# Fitting an antibody to a Geodermatophilus zinc finger

A small zinc finger gives an antibody several kinds of chemistry to satisfy in very little space. The site on this one, from Geodermatophilus, combines a greasy helix, strands with exposed backbone, and loops bearing histidine and cysteine, with an arginine and a glutamate close together. The binder has to cover the nonpolar parts without stranding the polar ones.

The target sequence: MSAPTVAATVVAARSRAHGPTTALWHAVSLHRPTAEVDGACELTLCGSLARIDVDQPWPTPARDVCPACVVLTR

The starting antibody Fv: VH: QVQLKESGPGLVAPSQSLSITCTVSGFSITYYAVNWVRQPPGKGLEWLGMIEFDGSTNYNSALKSRLSISKDNSKSQVFLKMNSLHTDDTARYYCARGTSEGMDYWGQGTTLTVSS VL: DIQMTQSPASLSASVGETVTITCRASGNIYGQLAWYQQKQGKSPQLLVYYASKLADGVPSRFSGSGSGTQYSLKINSLQPEDFGSYYCQHYYSYPLTFGGGTKLEIK

The predicted pose of the binder on its target:
């Protein structure tokens, strides 16, 4: 199983709540400078959209964390 | 080794429902989203929707009222259901794995013909 | 919803030529764009992601560029295996819409 570009910088991104879905912190592999990506919506390692917050670390200390992204960044 | 394979009924009548199964191997659908895409004969690609690692779904807004995507994690299967079929729904239907790079692996597709 | 306008719809070129295919998004997609190649009778394959990053195994004669609403796929020194259809797709917001496609035919 190949992980997508995990050698790049990994940052946290927040999914939005919609329907029964709770907002979660996800991992995003950066391919652009951080100055260009803050606040952008990007595909997370698990293939869903989330909004990048360059000030939020990955791994994040926050509680609502996507378990798939945790596994994919190990 | 990542593989996806679609299977469906081939031919259905208008107003009936479609059920297509995507069976995957080489990755877990508890870690990756799966997308559904269709292609009418001689035409372009149309994104239908996707199912996320936790079962959450997002749908093409034009088709949302007729679509349902679900999965069975233990069988490594994702299901597309579409109700109230029209002849315009005739197409090749693909499932594809979603990652941060987009849809990196696609199934071979299965053809649905909607005809009386 | 963001719409993708892809041009040209079809293009004829000879082996060895360089061609450019363009996509315009109806709103800023911030580089959240992939290109897919579909050879006749086959499934689409990912070529480019994040507007300019080549997927694994894609020859360096392919390059993607662009920002904002304007994006391009350039194919240098066309080879016989490059003929087929090309699609852009944005992934900035749901729905993840495709462009209308470009059919690249041998001249």
């Amino acid at each position: 199983m190949s992980a997508p570009t995990v050698a790049a910088t990994v940052v946290a991104a927040r999914s939005r709540a919609h329907g029964p879905t709770t907002a979660l912190w996800h991992a995003v592999s950066l391919h652009r400078p951080t100055a260009e990506v803050d606040g952008a919506c990007e595909l997370t390692l698990c293939g869903s959209l989330a909004r990048i917050d360059v000030d939020q670390p990955w791994p994040t200390p926050a509680r609502d964390v996507c378990p798939a992204c945790v596994v994919l960044t190990r | 080794q990542v593989q996806l394979k679609e299977s469906g009924p081939g031919l259905v009548a208008p107003s009936q429902s479609l059920s297509i199964t995507c069976t995957v191997s080489g990755f877990s659908i508890t870690y990756y989203a799966v997308n559904w895409v269709r292609q009418p004969p001689g035409k372009g690609l149309e994104w239908l929707g996707m199912i996320e690692f936790d079962g959450s779904t997002n749908y093409n807004s034009a088709l949302k009222s007729r679509l349902s995507i679900s999965k069975d994690n233990s069988k490594s299967q994702v299901f597309l259901k579409m109700n109230s079929l029209h002849t315009d729904d005739t197409a090749r239907y693909y499932c594809a794995r979603g990652t941060s790079e987009g849809m990196d692996y696609w199934g071979q597709g299965t053809t649905l013909t909607v005809s009386s | 919803d963001i719409q993708m306008t892809q041009s040209p719809a079809s293009l004829s070129a000879s082996v060895g030529e360089t061609v450019t295919i363009t996509c315009r998004a109806s709103g800023n997609i911030y580089g959240q764009l992939a290109w897919y190649q579909q050879k006749q009778g086959k499934s689409p394959q990912l070529l480019v992601y994040y507007a300019s990053k080549l997927a694994d195994g894609v020859p360096s004669r392919f390059s993607g560029s662009g920002s904002g609403t304007q994006y391009s796929l350039k194919i240098n020194s066309l080879q016989p295996e490059d003929f087929g259809s090309y699609y852009c797709q944005h992934y900035y917001s749901y729905p993840l819409t495709f462009g209308g496609g470009t059919k690249l035919e041998i001249k």

Residues are numbered sequentially along each chain, not by an antibody numbering scheme. All structures and binding effects here are computed by a structure prediction model, not measured.

At the start, the heavy chain lies against the target's helix at A68, V71 and L72, and makes backbone hydrogen bonds to target T44 and C46. The light chain covers target H31, C41 to L43, and L49. Each mutant is compared with the parent sequence, meaning the best design up to that point.

## Light G31->Y

When light G31->Y is introduced into the parent sequence, predicted binding improves. Glycine at this CDR-L1 position has no steady contact with the target, whereas tyrosine packs against target R32. An aromatic ring suits arginine's long stem and flat, charged tip, and that probably outweighs the contact lost between light Y49 and target H31. The mutation is carried forward.

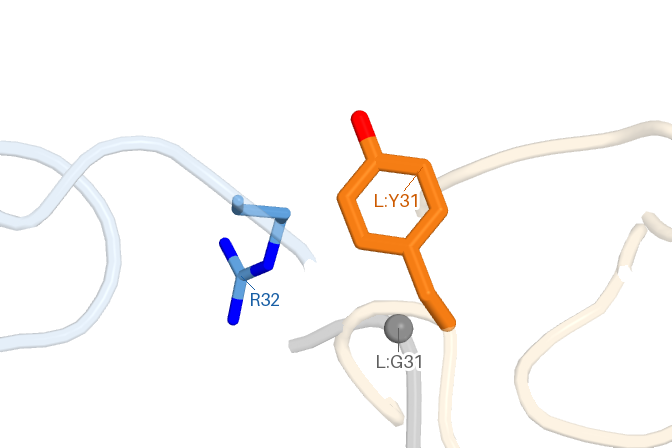
Light G31->Y beside target R32, with the old side chain in gray, the new one in orange and target residues in blue. The close-ups each come from a single predicted structure, whose polar contacts are dashed; the text counts only contacts that most of the models share.

## Light S93->R

With light S93->R, binding is predicted to suffer. Serine in CDR-L3 only grazes target L49, and arginine does no more. The contacts do not explain the loss, though a long, charged side chain has little to offer a leucine. Serine stays.

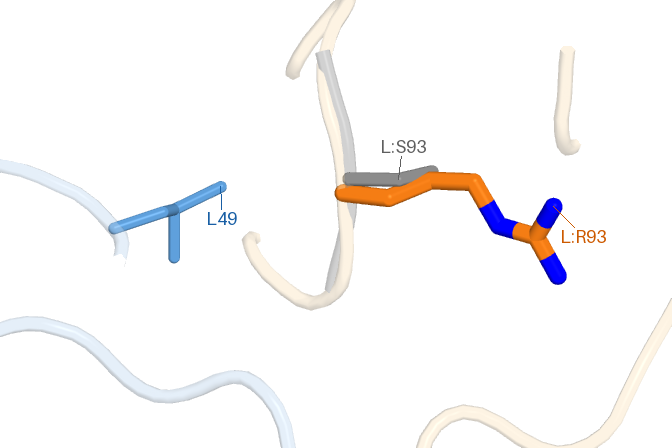
Light S93->R near target L49.

## Heavy D54->N

If the binder undergoes heavy D54->N, the complex is expected to form more readily. This CDR-H2 residue brushes target T21 both before and after, so no new contact accounts for the gain. Asparagine keeps aspartate's shape but drops its charge, which may be easier to accommodate where there is no positive partner. N54 joins the parent sequence.

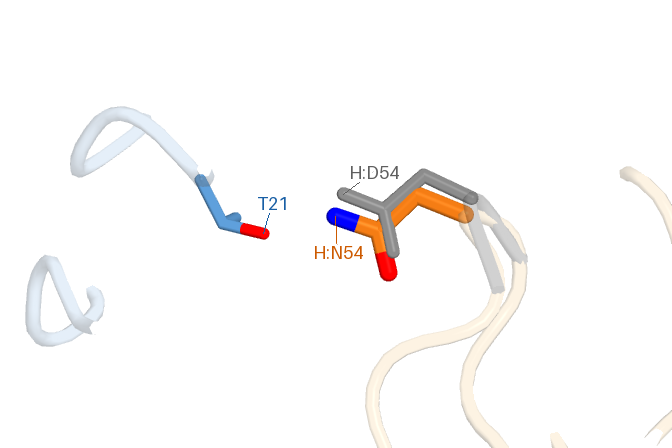
Heavy D54->N near target T21.

## Heavy Y31->I

In the model, heavy Y31->I appears to compromise binding. The CDR-H1 tyrosine rests on A68 and V71 of the target helix, and isoleucine keeps these while also reaching L72. Touching more residues is evidently not enough. A broad ring may cover this surface better than a short, branched chain, and the tyrosine is kept.

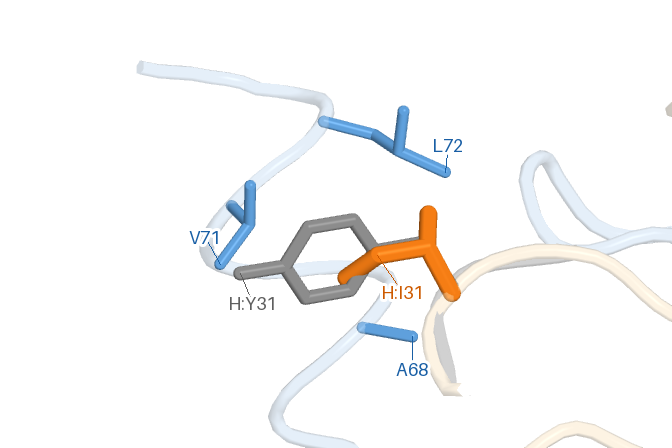
Heavy Y31->I against target A68, V71 and L72.

## Heavy S56->I

Under heavy S56->I, the predicted interaction is more favorable. Serine in CDR-H2 hydrogen bonds to target T21 in the starting model, but in the current parent it only skims H18 and T21. Isoleucine packs against both. Though these residues are polar, a histidine's ring face and a threonine's methyl group offer surface that a hydrophobic side chain can cover, which likely explains the gain. I56 is adopted.

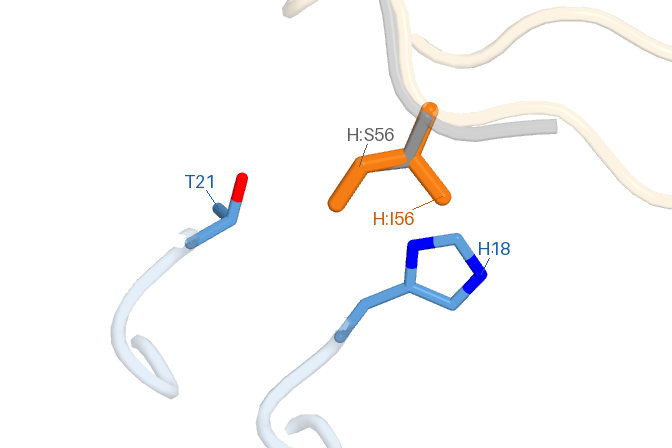
Heavy S56->I with target H18 and T21.

## Light Y30->N + Y31->F + Y92->W

Light Y30->N + Y31->F + Y92->W is predicted to be strongly detrimental to binding. The contacts hardly change. In CDR-L1, N30 grazes target R32 as tyrosine did and now also A40, while F31 still packs on R32. In CDR-L3, W92 remains at the fringe of target C41 and L49.

The missing hydroxyl at light 31 or the extra bulk at light 92 could matter, but this mutant cannot separate the mutations. The parent is unchanged.

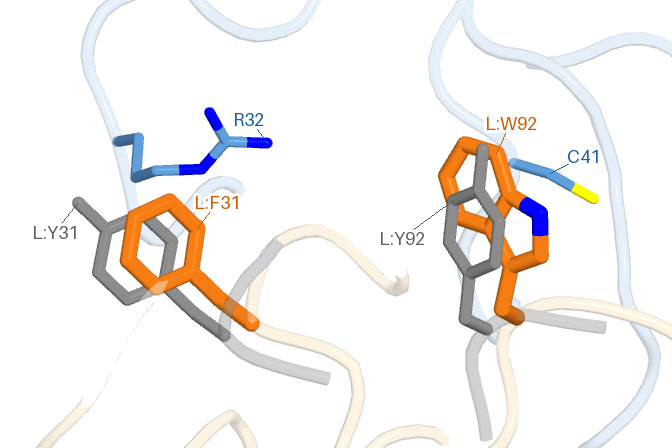
Light Y92->W and Y31->F with target R32 and C41.

## Heavy Y31->P + heavy F53->T + light Y31->F

When heavy Y31->P + heavy F53->T + light Y31->F enters the parent sequence, computed binding weakens sharply. Proline retains target A68 but loses V71. In CDR-H2, heavy F53 spans target L24, C66, P67 and A68, whereas threonine meets C46 and A68, and neighboring heavy N54 now packs on L24. Light F31 stays on target R32.

Removing both heavy-chain rings from around the helix is a plausible cause, although light Y31->F is again present and no single mutation can be blamed. None is kept.

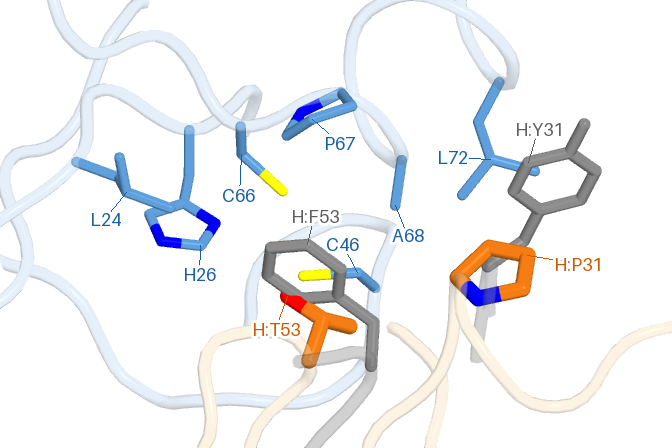
Heavy F53->T and Y31->P with target residues including L24, C46, C66, P67, A68 and L72.

## Heavy N54->T

With heavy N54->T, predicted binding suffers badly. Both side chains make only glancing contact with target T21 and L24, but next door, heavy F53 loses target L24 and picks up C46. Threonine branches close to the backbone and may reshape the CDR-H2 turn. Since asparagine beats both aspartate and threonine, this position seems to need the right shape as well as neutrality. N54 remains.

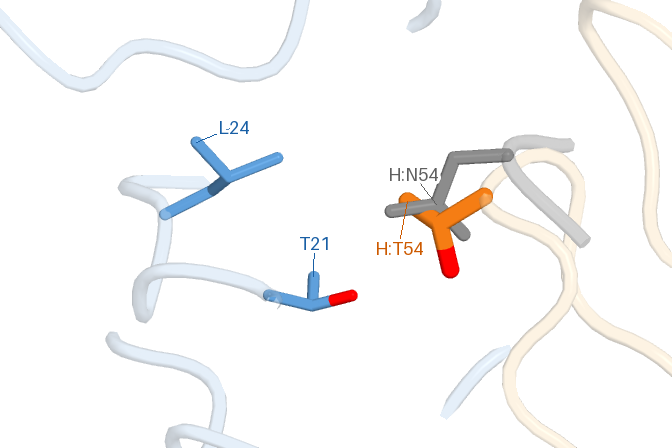
Heavy N54->T near target T21 and L24.

## Heavy F53->I + heavy T99->S + light Y30->N

If the binder takes on heavy F53->I + heavy T99->S + light Y30->N, the complex is expected to form more readily. Isoleucine gives up phenylalanine's contacts with target L24, C66, P67 and A68, and settles on C46, whose backbone already pairs with heavy A33. Heavy 99 in CDR-H3 still lightly touches target L43, T44, L45 and G47, and light 30 still grazes R32.

Smaller side chains may let the loops seat more comfortably, but this mutant alone cannot say which mutation helps. All three are carried forward.

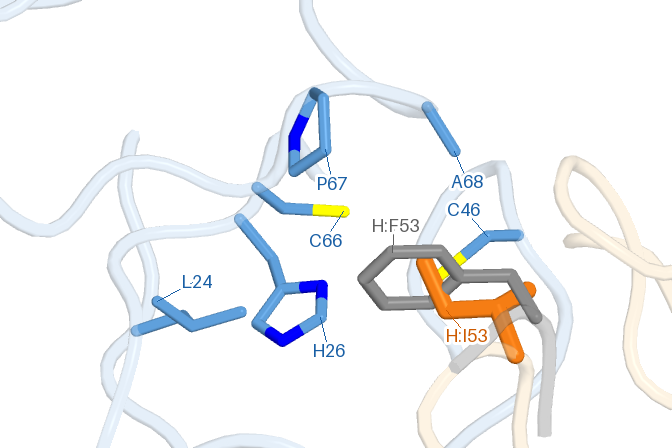
Heavy F53->I with target L24, H26, C46, C66, P67 and A68.

## Heavy I53->F

In the model, heavy I53->F appears to compromise binding. Phenylalanine regains target L24, C66, P67 and A68 but leaves C46, and in CDR-L2, light K53 loses its packing on target H31.

This reversal isolates heavy 53 and shows that isoleucine is preferred in this background. A compact fit at C46 may be worth more than a wider reach, and the distant change hints that the ring shifts how the whole Fv sits. I53 stays.

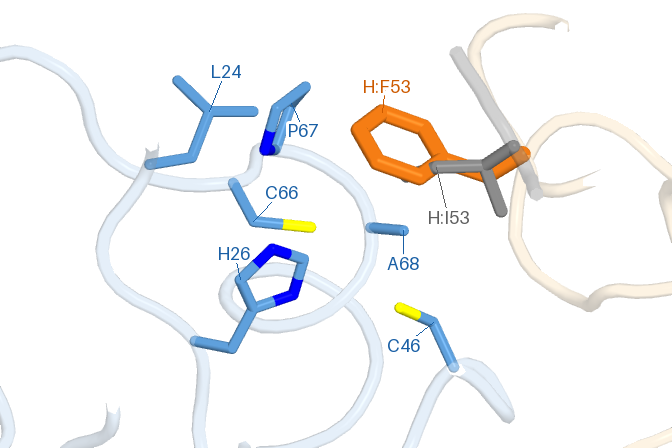
Heavy I53->F with target L24, H26, C46, C66, P67 and A68.

## Light N30->D

Under light N30->D, the predicted interaction is essentially unaffected. Where asparagine only brushes target R32, aspartate forms a salt bridge with it, but also brings its negative charge close to target E42. Attraction and repulsion plausibly cancel, a hazard wherever opposite charges sit side by side on a target. The parent keeps N30.

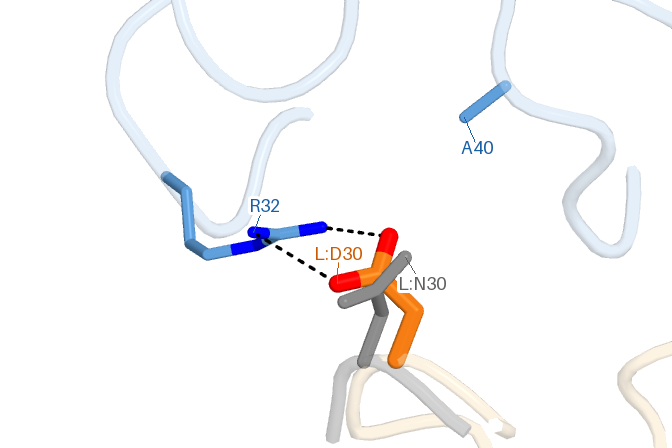
Light N30->D near target R32 and A40.

## Light Y31->E + Y50->N + Y91->I

Light Y31->E + Y50->N + Y91->I is expected to be highly detrimental to binding. E31 loses the packing on target R32 and only grazes H31. In CDR-L2, the parent's Y50 packs against target H31, R32 and E42 and hydrogen bonds to R32 and E42, while asparagine keeps only the H31 contact. Light K53 also loses H31, although I91 in CDR-L3 still meets target L43.

Stripping the tyrosines from this charged patch probably does the damage, since they supply both a broad face and a hydrogen bonding tip. The individual costs are unknown, and the mutant is set aside.

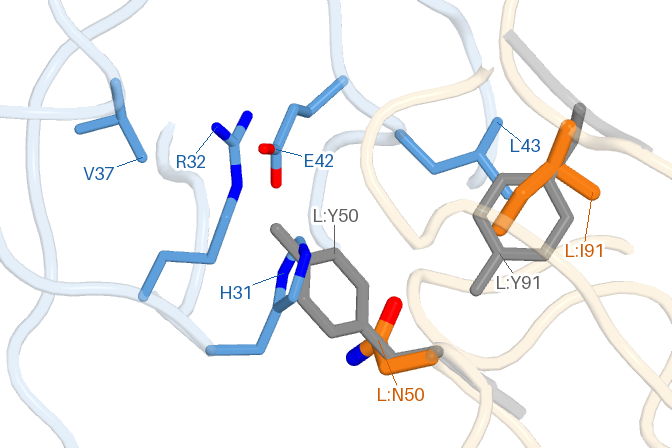
Light Y50->N and Y91->I with target H31, R32, V37, E42 and L43.

## Heavy I56->S + heavy S99->T + light Y94->F

When heavy I56->S + heavy S99->T + light Y94->F is introduced, modelled binding becomes much weaker. Serine keeps target H18 and trades packing on T21 for a hydrogen bond, while T99 makes the same light contacts as S99. In CDR-L3, F94 still packs on target L49 but has no hydroxyl to bond to its backbone. Elsewhere, heavy I53 gains target C66 and heavy M50 loses S48.

The result fits the earlier preference for isoleucine at heavy 56, and the lost backbone bond may add to the cost, though the effects cannot be separated. The parent stands.

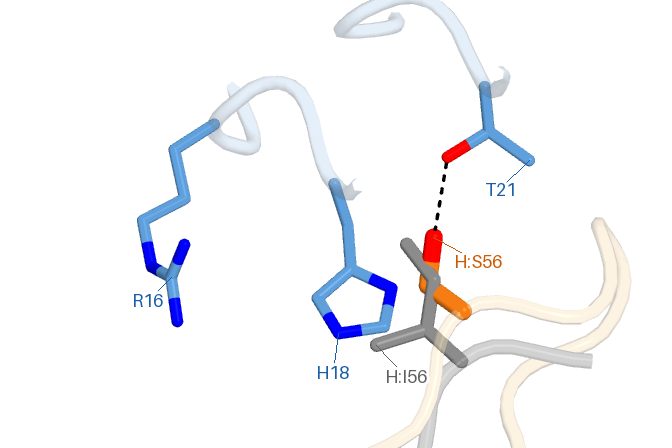
Heavy I56->S with target R16, H18 and T21.

## Light Q32->H

With light Q32->H, binding is predicted to suffer greatly. The CDR-L1 glutamine hydrogen bonds to the backbone of target C41 and packs on E42. Histidine keeps that packing but bonds to E42 instead of C41.

The neighbors rearrange too. Light Y50 loses its hold on target E42 and light Y31 leaves R32, while light N30 gains a hydrogen bond to target D38 and light Y92 packs on A40. The rigid ring seems to disrupt a network that the slender glutamine supports, and the new contacts do not compensate. Q32 is retained.

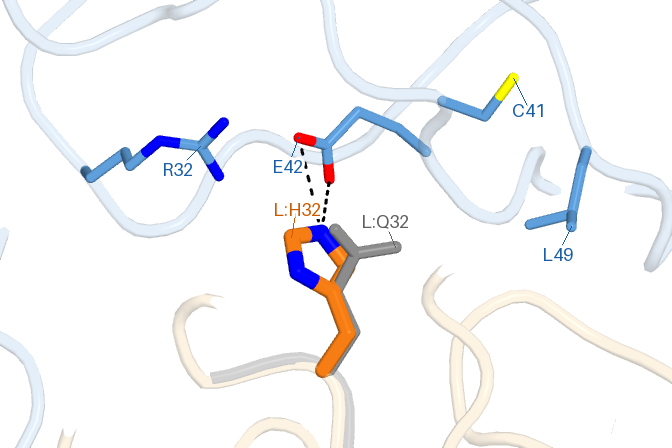
Light Q32->H with target R32, C41, E42 and L49.

## Heavy I53->L

If the binder undergoes heavy I53->L, the complex is expected to form far less readily. Leucine keeps target C46 and adds C66, yet light K53 loses target H31, as it did with phenylalanine. The local contacts do not explain so large a drop. Both leucine and phenylalanine branch farther from the backbone than isoleucine and reach C66, so they may nudge the Fv out of position. Isoleucine stays.

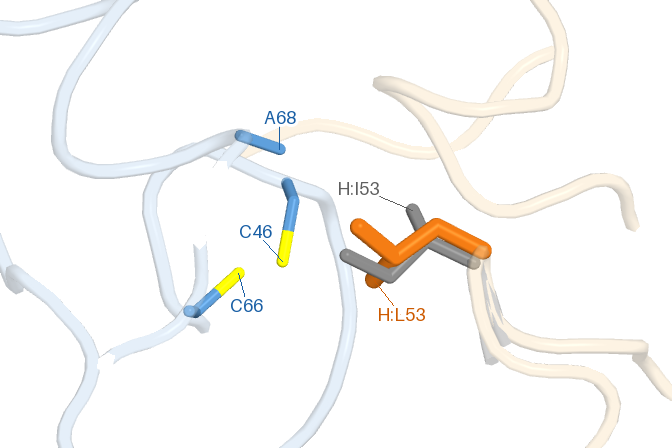
Heavy I53->L with target C46, C66 and A68.

## The resulting design

The best design overall carries heavy F53->I + D54->N + S56->I + T99->S and light Y30->N + G31->Y. Its predicted binding is far better than that of the starting Fv, and the model is confident in its interface.

Its sequence: VH: QVQLKESGPGLVAPSQSLSITCTVSGFSITYYAVNWVRQPPGKGLEWLGMIEINGITNYNSALKSRLSISKDNSKSQVFLKMNSLHTDDTARYYCARGSSEGMDYWGQGTTLTVSS VL: DIQMTQSPASLSASVGETVTITCRASGNINYQLAWYQQKQGKSPQLLVYYASKLADGVPSRFSGSGSGTQYSLKINSLQPEDFGSYYCQHYYSYPLTFGGGTKLEIK

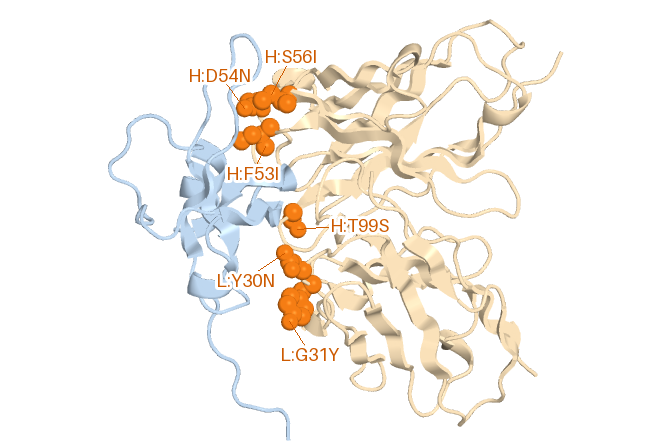
The final complex, with the target in pale blue, the binder in pale orange and side chains that differ from the start as orange spheres.

## What this target wants

On the heavy chain, the predictions favor tyrosine at 31 over the target helix, with Y32 alongside on target L72. CDR-H2 does best with isoleucine at 53 against target C46, asparagine at 54, and isoleucine at 56 across target H18 and T21. Heavy A33 and S100 supply backbone hydrogen bonds to target C46 and T44, though neither was varied.

On the light chain, they favor tyrosine at 31 against target R32 and glutamine at 32 to reach the C41 backbone. Light Y50 on the target's charged patch, Y91 on L43 and Y94 on L49 also look worth keeping, although they were only changed in combinations.

The predictions argue against leucine or phenylalanine at heavy 53, aspartate or threonine at heavy 54, isoleucine at heavy 31, histidine at light 32 and arginine at light 93. A negative charge at light 30 brings no predicted gain, probably because target E42 lies so close to R32. Overall, they favor side chains that fit without displacing their neighbors over those that simply touch more of the target.